The target is a UDP-glycosyltransferases domain-containing protein from Musaceae, possibly just one domain of it.

Target sequence: MGALPHALVLPFPAQGHVIPLMELSYCLVDHGFRITFVNTEFNHDRVVAALQIHSTMEQINLVSVPDGLDKEEDRNDIGRLTDGLMKTMPPGLEDLIRKSSEAGDRITCMIVDESMAWALEIAKKMGLRPAAFWPASAQLLATLLSIPELTSKGVIDADGKN

Starting binder sequence: SSSTTQFIIVITVNLGGDDDDDKLAILIIDRDKDSGSLTLTVSIVPADDVDVDDDDDDDDDVSVSLSDDDDNIRDVLIAAFDGDDDELLSLLSS

Folding the sequences together gives this model.
């Protein structure tokens, strides 16, 4: 079947992470992709407004899900936000992937913000191509990959302690 | 102040049907804001960070750059994201 490729795009839902993945999504649409772009209900109106500014893109399906936080909680608390996403999103992501297949519009890859790396395991579990996204330059990625002794010996951990 | 927007995507690819031989495909997408042109650079590198054999340190053995003028750019993007590693490598070899 020669259907268009269909990517699920999962940004970390904070300032500076959403826009780069939206821009990637527009580039992929221009090259024949359909996109399901996953957002949070908290950010819904801002993301809808941003998509409407870039003209109508019929190939982008915006899906908004809860982030697992109460409305009063501070989304700038990255640890709390990450914990809420990890606990709340997995069932909804799996359900979205299943429903897309049932509708004849199968999602075949998941493009995941590096800060959402936990979702790559869900992609693998569901038979999707996992793809990790960095908005940083290729030089930064290459530099991080060239320091194996610091990471392999536990010199650098999550909060810089050892 | 760059006139380009850059995206970096990392995908695990399997080159021999053996999970222990996985490699990384690093896709760098550069978009020229003035012209709207894309450049896609694909590099196939080892997945591990071990460099026990320095003589076998050819991480960029396969490094191909494609532009919007290249007929294959869409096919490479589709193969990379759709999970067809044999097709991806075939396109990079041509």
């Amino acid at each position: 079947m020669g259907a268009l490729p269909h990517a699920l795009v999962l940004p970390f839902p904070a300032q500076g992470h959403v826009i780069p993945l939206m821009e990637l999504s527009y580039c992929l649409v221009d090259h024949g992709f359909r996109i399901t772009f996953v957002n949070t209900e908290f950010n819904h109106d801002r993301v809808v407004a941003a998509l409407q500014i870039h003209s109508t893109m019929e190939q982008i399906n915006l899906v908004s899900v809860p982030d697992g936080l109460d409305k009063e909680e501070d989304r700038n608390d990255i640890g709390r936000l990450t914990d809420g996403l990890m606990k709340t999103m997995p069932p909804g992501l799996e359900d979205l992937i299943r429903k897309s297949s049932e509708a004849g519009d199968r999602i075949t890859c998941m493009i995941v913000d590096e800060s959402m790396a936990w979702a790559l395991e869900i992609a693998k579990k569901m038979g999707l191509r996992p793809a990790a996204f960095w908005p940083a330059s290729a030089q930064l990625l290459a530099t991080l990959l060239s320091i194996p002794e610091l990471t392999s010996k536990g010199v650098i951990d999550a909060d810089g302690k050892n | 102040s760059s006139s380009t927007t850059q995206f970096i995507i990392v995908i695990t690819v399997n080159l021999g049907g053996d999970d222990d031989d996985d490699k990384l495909a690093i896709l760098i997408i550069d978009r020229d804001k003035d012209s709207g042109s894309l450049t896609l650079t694909v590099s196939i590198v080892p997945a591990d960070d071990v460099d026990v054999d320095d003589d076998d340190d050819d991480d960029d053995d396969v490094s191909v750059s494609l532009s919007d003028d290249d007929d294959n750019i869409r096919d490479v993007l589709i193969a990379a994201f759709d999970g067809d590693d044999d097709e991806l490598l075939s396109l990079l070899s041509s």

All structures and outcomes here are computed predictions, untested by experiment.

## Candidate 1

Where does p.Ile11Ala stand against the running best, initially the starting binder, in predicted binding? Behind it. Alanine, in the binder's first strand, still touches target Arg129 and Ala131, but probably fills less space than isoleucine. Binder Phe81 also loses contact with Ala131.

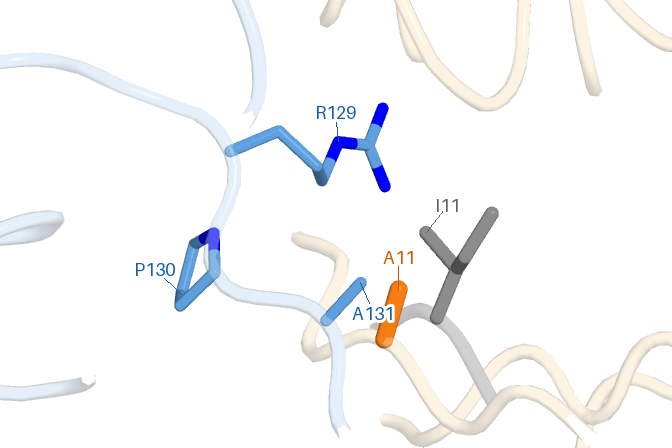
p.Ile11Ala beside target Arg129 and Ala131, with the old side chain gray, the new orange and target residues blue. In every panel, a dashed line is a polar contact in that particular model; only those that persist from model to model count as bonds in the text.

## Candidate 2

Is predicted binding lower or higher after p.Thr5Asn with p.Arg74Tyr? Lower. Binder residue 5 still grazes target Glu23, and residue 74, in the first helix, still rests against target His31. Binder Ile78 loses target Phe33, but neither mutation can be singled out.

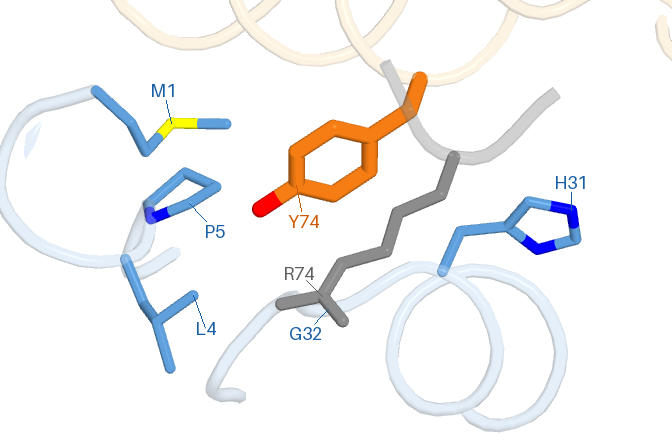
p.Arg74Tyr near target Leu4, Pro5 and His31.

## Candidate 3

Would p.Val10Asn with p.Gly83Tyr change predicted binding? Yes, it is far weaker, with no reliable pose. Binder Val10 normally hydrogen-bonds backbone to backbone with target Ala132 and leans on Trp134, while loop residue Gly83 skims target Arg129. Burying a polar amide or crowding the loop could each be responsible.

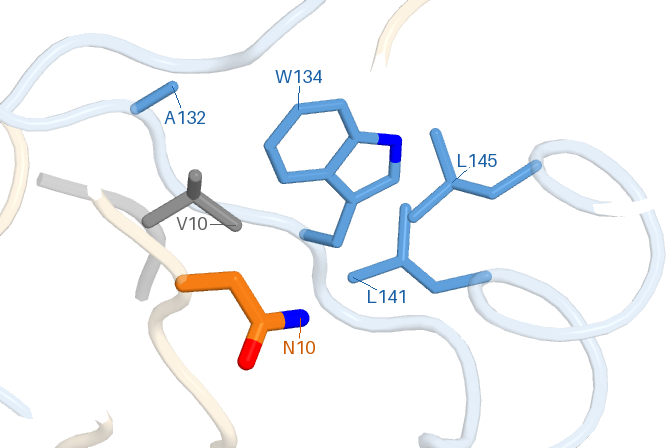
p.Val10Asn overlaid on the earlier pose, near target Ala132, Trp134 and Leu141.

## Candidate 4

Does predicted binding survive p.Ile11Tyr intact? Yes, about unchanged. Tyrosine keeps isoleucine's contacts with target Arg129 and Ala131 and adds a hydrogen bond to Arg129. Binder Ile8 reaches target Leu141, and binder Phe81 trades target Ala131 for a backbone hydrogen bond to Thr108. With no net gain, Ile11 stays.

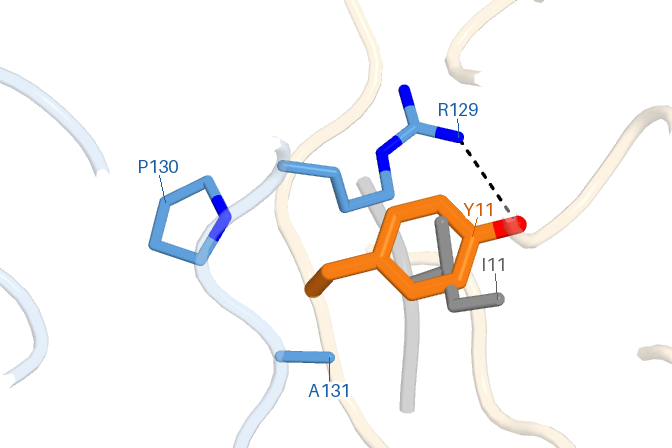
p.Ile11Tyr beside target Arg129, Pro130 and Ala131.

## Candidate 5

Where does p.Ile9Asp stand in predicted binding? Far behind the running best, without a credible pose. Binder Ile9 lies against target Leu24, and burying a charge at this hydrophobic spot is probably costly.

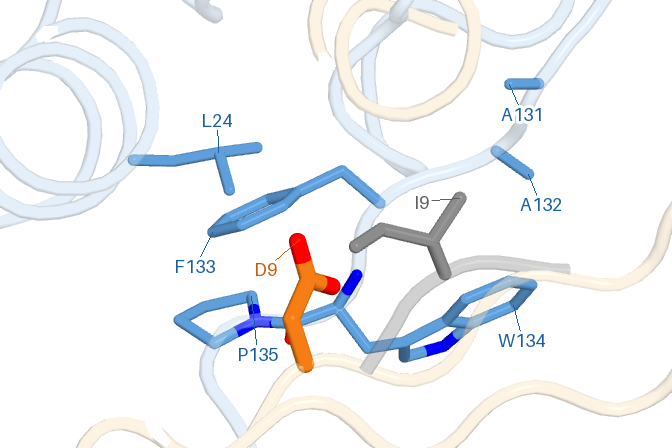
p.Ile9Asp overlaid on the earlier pose, near target Leu24 and Phe133.

## Candidate 6

Is predicted binding lower or higher after p.Gln6Asp with p.Ile8Val? Much lower, and the placement becomes uncertain. Binder Gln6 normally brushes target residues 135 to 138, while Ile8 pairs with the backbone of target Trp134 and touches Ala136. The added charge, the smaller side chain or both may unsettle the strand.

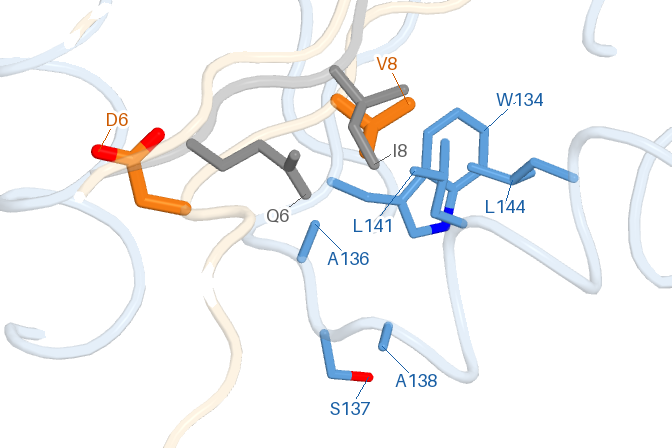
p.Gln6Asp and p.Ile8Val near target Trp134, Ala136 and Ala138.

## Candidate 7

Would p.Ile9Arg change predicted binding? Yes, it weakens. Arginine exchanges target Leu24 for Phe133 and a salt bridge with Glu23. The binder shifts and gains contacts elsewhere, but its Phe7 leaves target Leu24 and Phe133, and its Ile8 loses the backbone bond to Trp134. Both charges tried here fare poorly, suggesting a hydrophobic site.

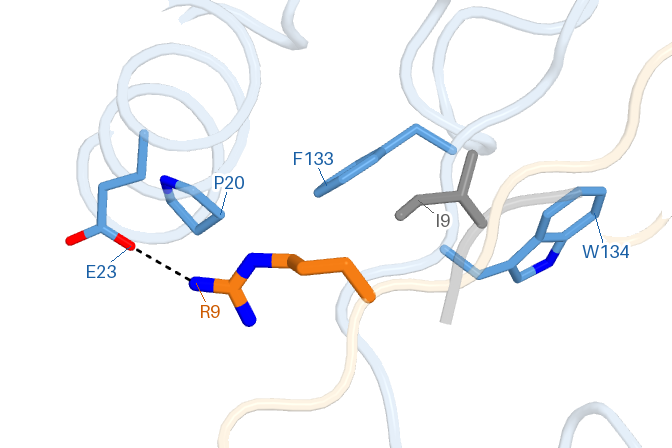
p.Ile9Arg near target Glu23 and Phe133, with the old binder overlaid on the new pose.

## Candidate 8

Does predicted binding survive p.Val10Leu intact? Yes, and it improves. Leucine keeps the backbone bond to target Ala132 and rests on Leu141 instead of Trp134, whose side chain binder Ile8 now touches. The longer side chain plausibly covers this hydrophobic patch better. This becomes the running best.

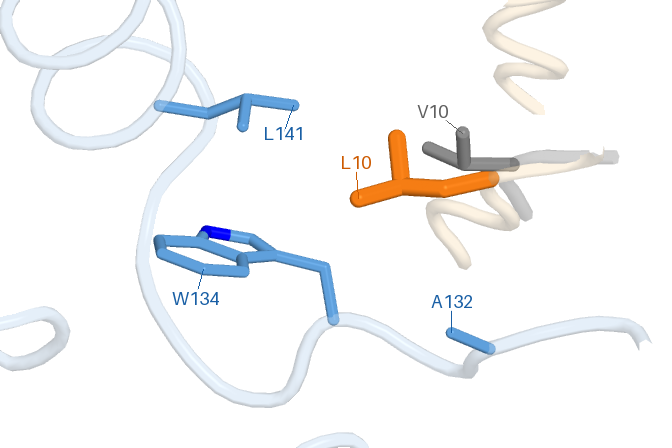
p.Val10Leu beside target Ala132, Trp134 and Leu141.

## Candidate 9

Where does p.Ile11Phe stand in predicted binding? Level with the running best, so Ile11 stays. The ring preserves contact with target Arg129 and Ala131, while binder Phe7 loses target Pro20 and binder Phe81 loses Ala131. That last loss accompanies every replacement at position 11, so side-chain size better explains why only alanine falls behind.

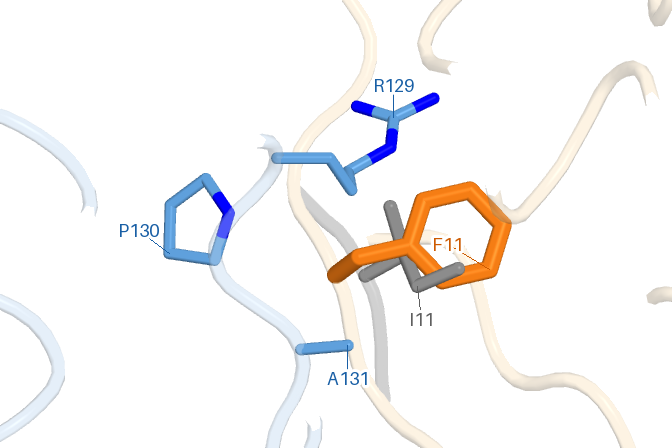
p.Ile11Phe beside target Arg129, Pro130 and Ala131.

## Candidate 10

Is predicted binding lower or higher after p.Ser43Thr? Neither, and serine stays. In the binder's third strand, serine has no lasting target contact and threonine merely grazes target Glu149. Binder Ile9 gains target Ala131, to no evident benefit.

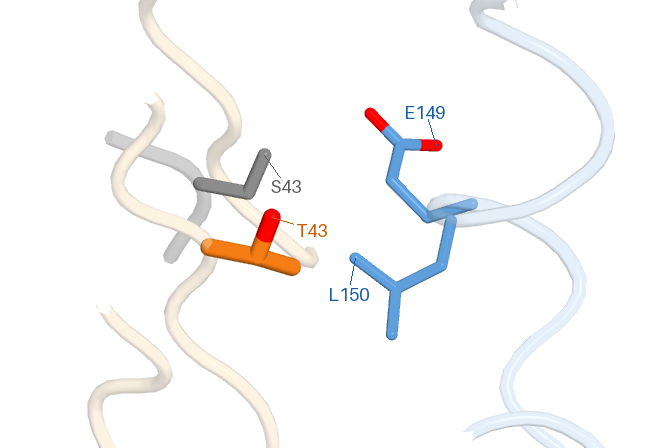
p.Ser43Thr near target Glu149 and Leu150.

## Candidate 11

Would p.Ala80Gln change predicted binding? Yes, it is far weaker. This helix residue keeps its backbone hydrogen bond to target Arg129, but the binder shifts, its Phe7 leaving target Pro20 and its Phe81 leaving Ala131. Candidate 9 tolerates the same losses, so they do not explain the drop; glutamine may simply be too large.

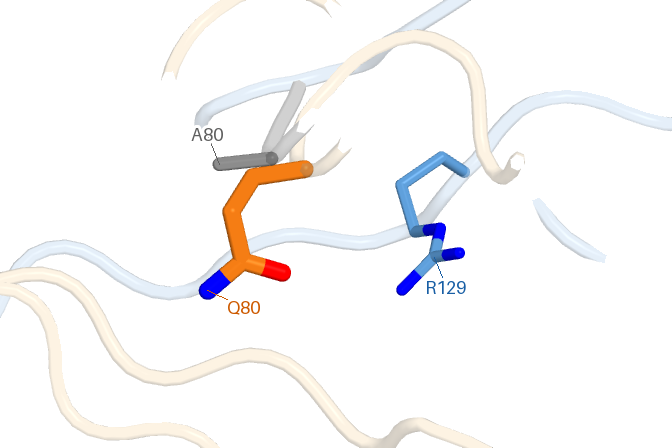
p.Ala80Gln beside target Arg129.

## Candidate 12

Does predicted binding survive p.Asp85Glu intact? Yes, essentially. In the binder's second helix, glutamate loses aspartate's salt bridge with target Arg129. Binder Ile78, Ala80 and Asp82 also lose contacts, while binder Ile73 settles against target His31. The bridge appears dispensable, though Asp85 stays.

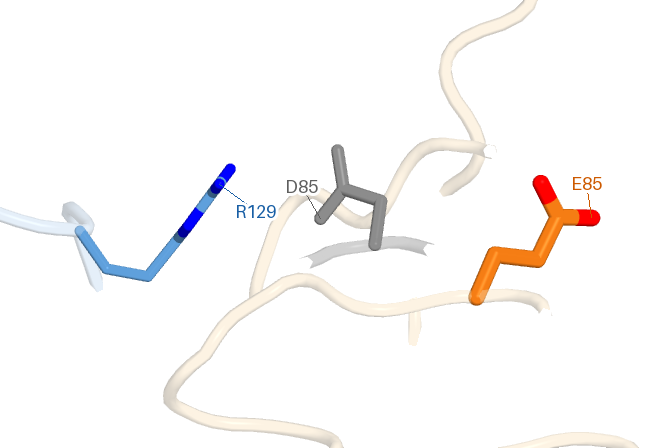
p.Asp85Glu near target Arg129.

## Candidate 13

Where does p.Phe7Leu with p.Asp84Leu stand in predicted binding? Far behind the running best, with no dependable pose. Binder Phe7 spans target Pro20, Glu23, Leu24, Cys27 and Phe133, whereas loop residue Asp84 only brushes target Arg129. Losing the ring is the likelier cause, but it is never tested alone.

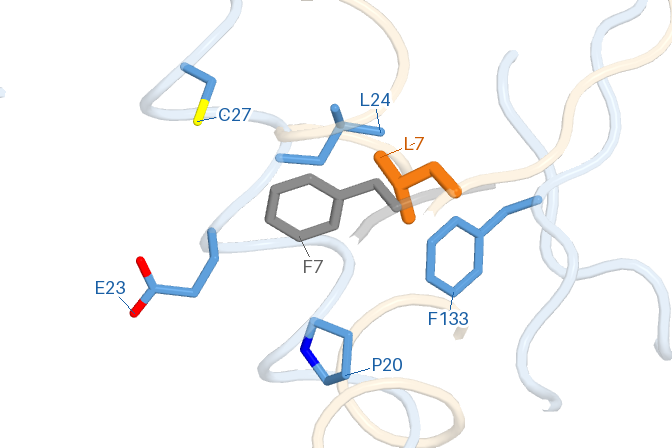
p.Phe7Leu overlaid on the earlier pose, among target Pro20, Glu23, Leu24, Cys27 and Phe133.

## Candidate 14

Is predicted binding lower or higher after p.Ile73Met? Essentially the same, so isoleucine stays. Methionine turns this helix position's glancing touch on target His31 into real packing. Binder Ile78 loses target Phe33 and binder Asp82 its bond to target Thr108, perhaps cancelling the gain.

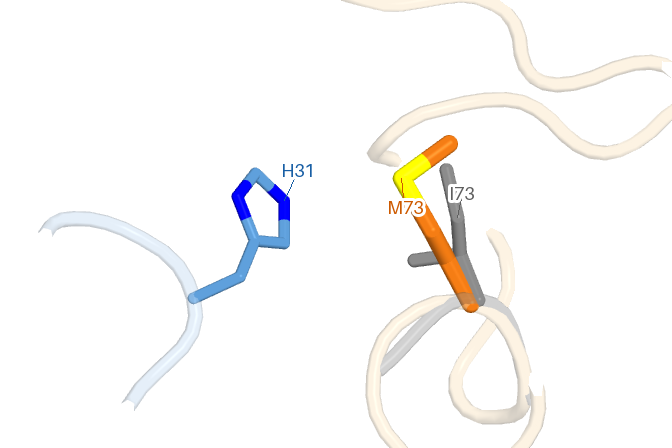
p.Ile73Met beside target His31.

## Candidate 15

Would p.Asn72Lys with p.Asp82Asn change predicted binding? Yes, it strengthens, and both mutations enter the running best. Binder residue 72 makes no stable target contact either way. Residue 82 swaps a hydrogen bond with target Thr108 for one with the Ala3 backbone, and rests on Pro5. Binder Ile78 gains target Leu4 and binder Phe81 gains Pro5, although some contacts with target Pro20 and His31 lapse. A closer hold on the target's N-terminal loop may explain the improvement, but neither mutation is isolated.

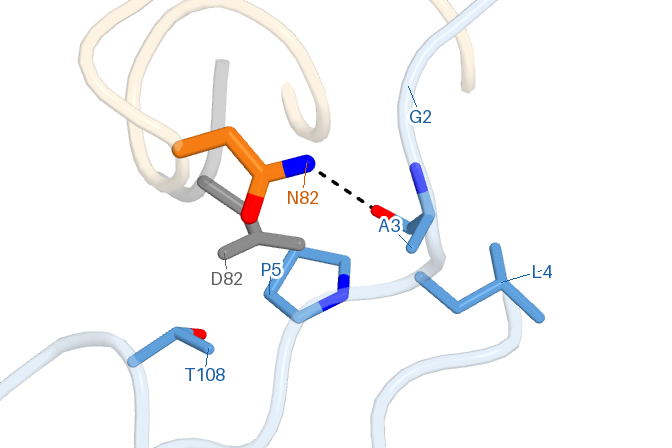
p.Asp82Asn near target Ala3, Pro5 and Thr108.

## Candidate 16

Does predicted binding survive p.Ile8Val with p.Phe81Asp intact? No, it weakens greatly. Binder residue 8 keeps its contacts with target Trp134 and Ala138. Residue 81 retains target Pro5, Phe33 and Cys109 and bonds to Thr108, but loses Ile111 and Ala131. The binder shifts, undoing the Ile78 and Asn82 contacts just gained. A charge in this hydrophobic pocket is the probable cause, though p.Ile8Val appears in both this and another large drop.

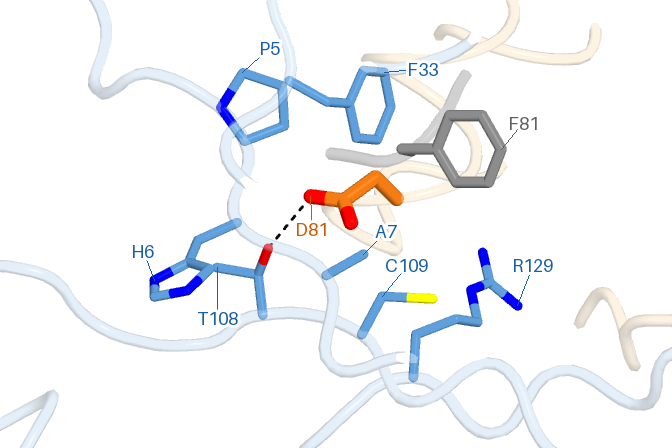
p.Phe81Asp among target Pro5, Phe33, Thr108 and Cys109.

## What the predictions favor

The best design overall is candidate 15, carrying p.Val10Leu, p.Asn72Lys and p.Asp82Asn. Its interface is confidently modelled, and it is predicted to bind better than the starting binder.

Final binder sequence: SSSTTQFIILITVNLGGDDDDDKLAILIIDRDKDSGSLTLTVSIVPADDVDVDDDDDDDDDVSVSLSDDDDKIRDVLIAAFNGDDDELLSLLSS

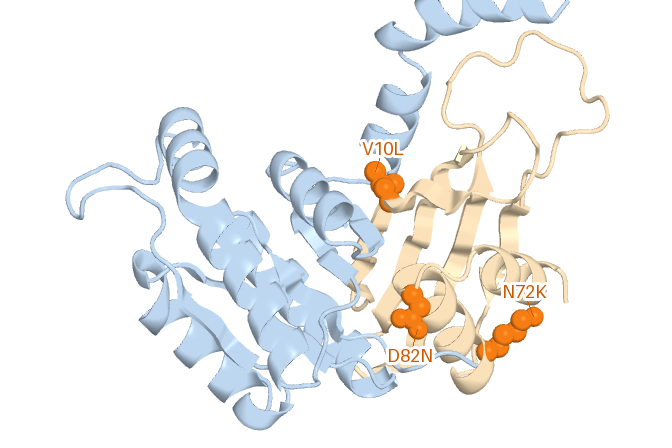
The final complex, with the target pale blue, the binder pale orange and changed side chains as orange spheres.

The predictions favor a hydrophobic binder strand paired with the target's backbone at Ala132 and Trp134. Along it, they favor keeping Phe7 and Ile9 against target Leu24, Ile8 against Trp134, leucine at 10 reaching Leu141, and isoleucine or an aromatic ring at 11 over Arg129 and Ala131.

On the binder's first helix, they favor a small residue at 80 and Phe81 in the pocket of target Pro5, Phe33, Cys109, Ile111 and Ala131. Asn82, accompanied by Lys72, suits the target's N-terminal loop. Binder positions 43, 73 and 85 tolerate conservative changes.

They disfavor charge at binder position 9, alanine at 11 and glutamine at 80. Paired mutations also caution against a polar residue at 10, valine at 8, and losing the ring at 7 or 81. A new hydrogen bond or salt bridge does not by itself improve predicted binding.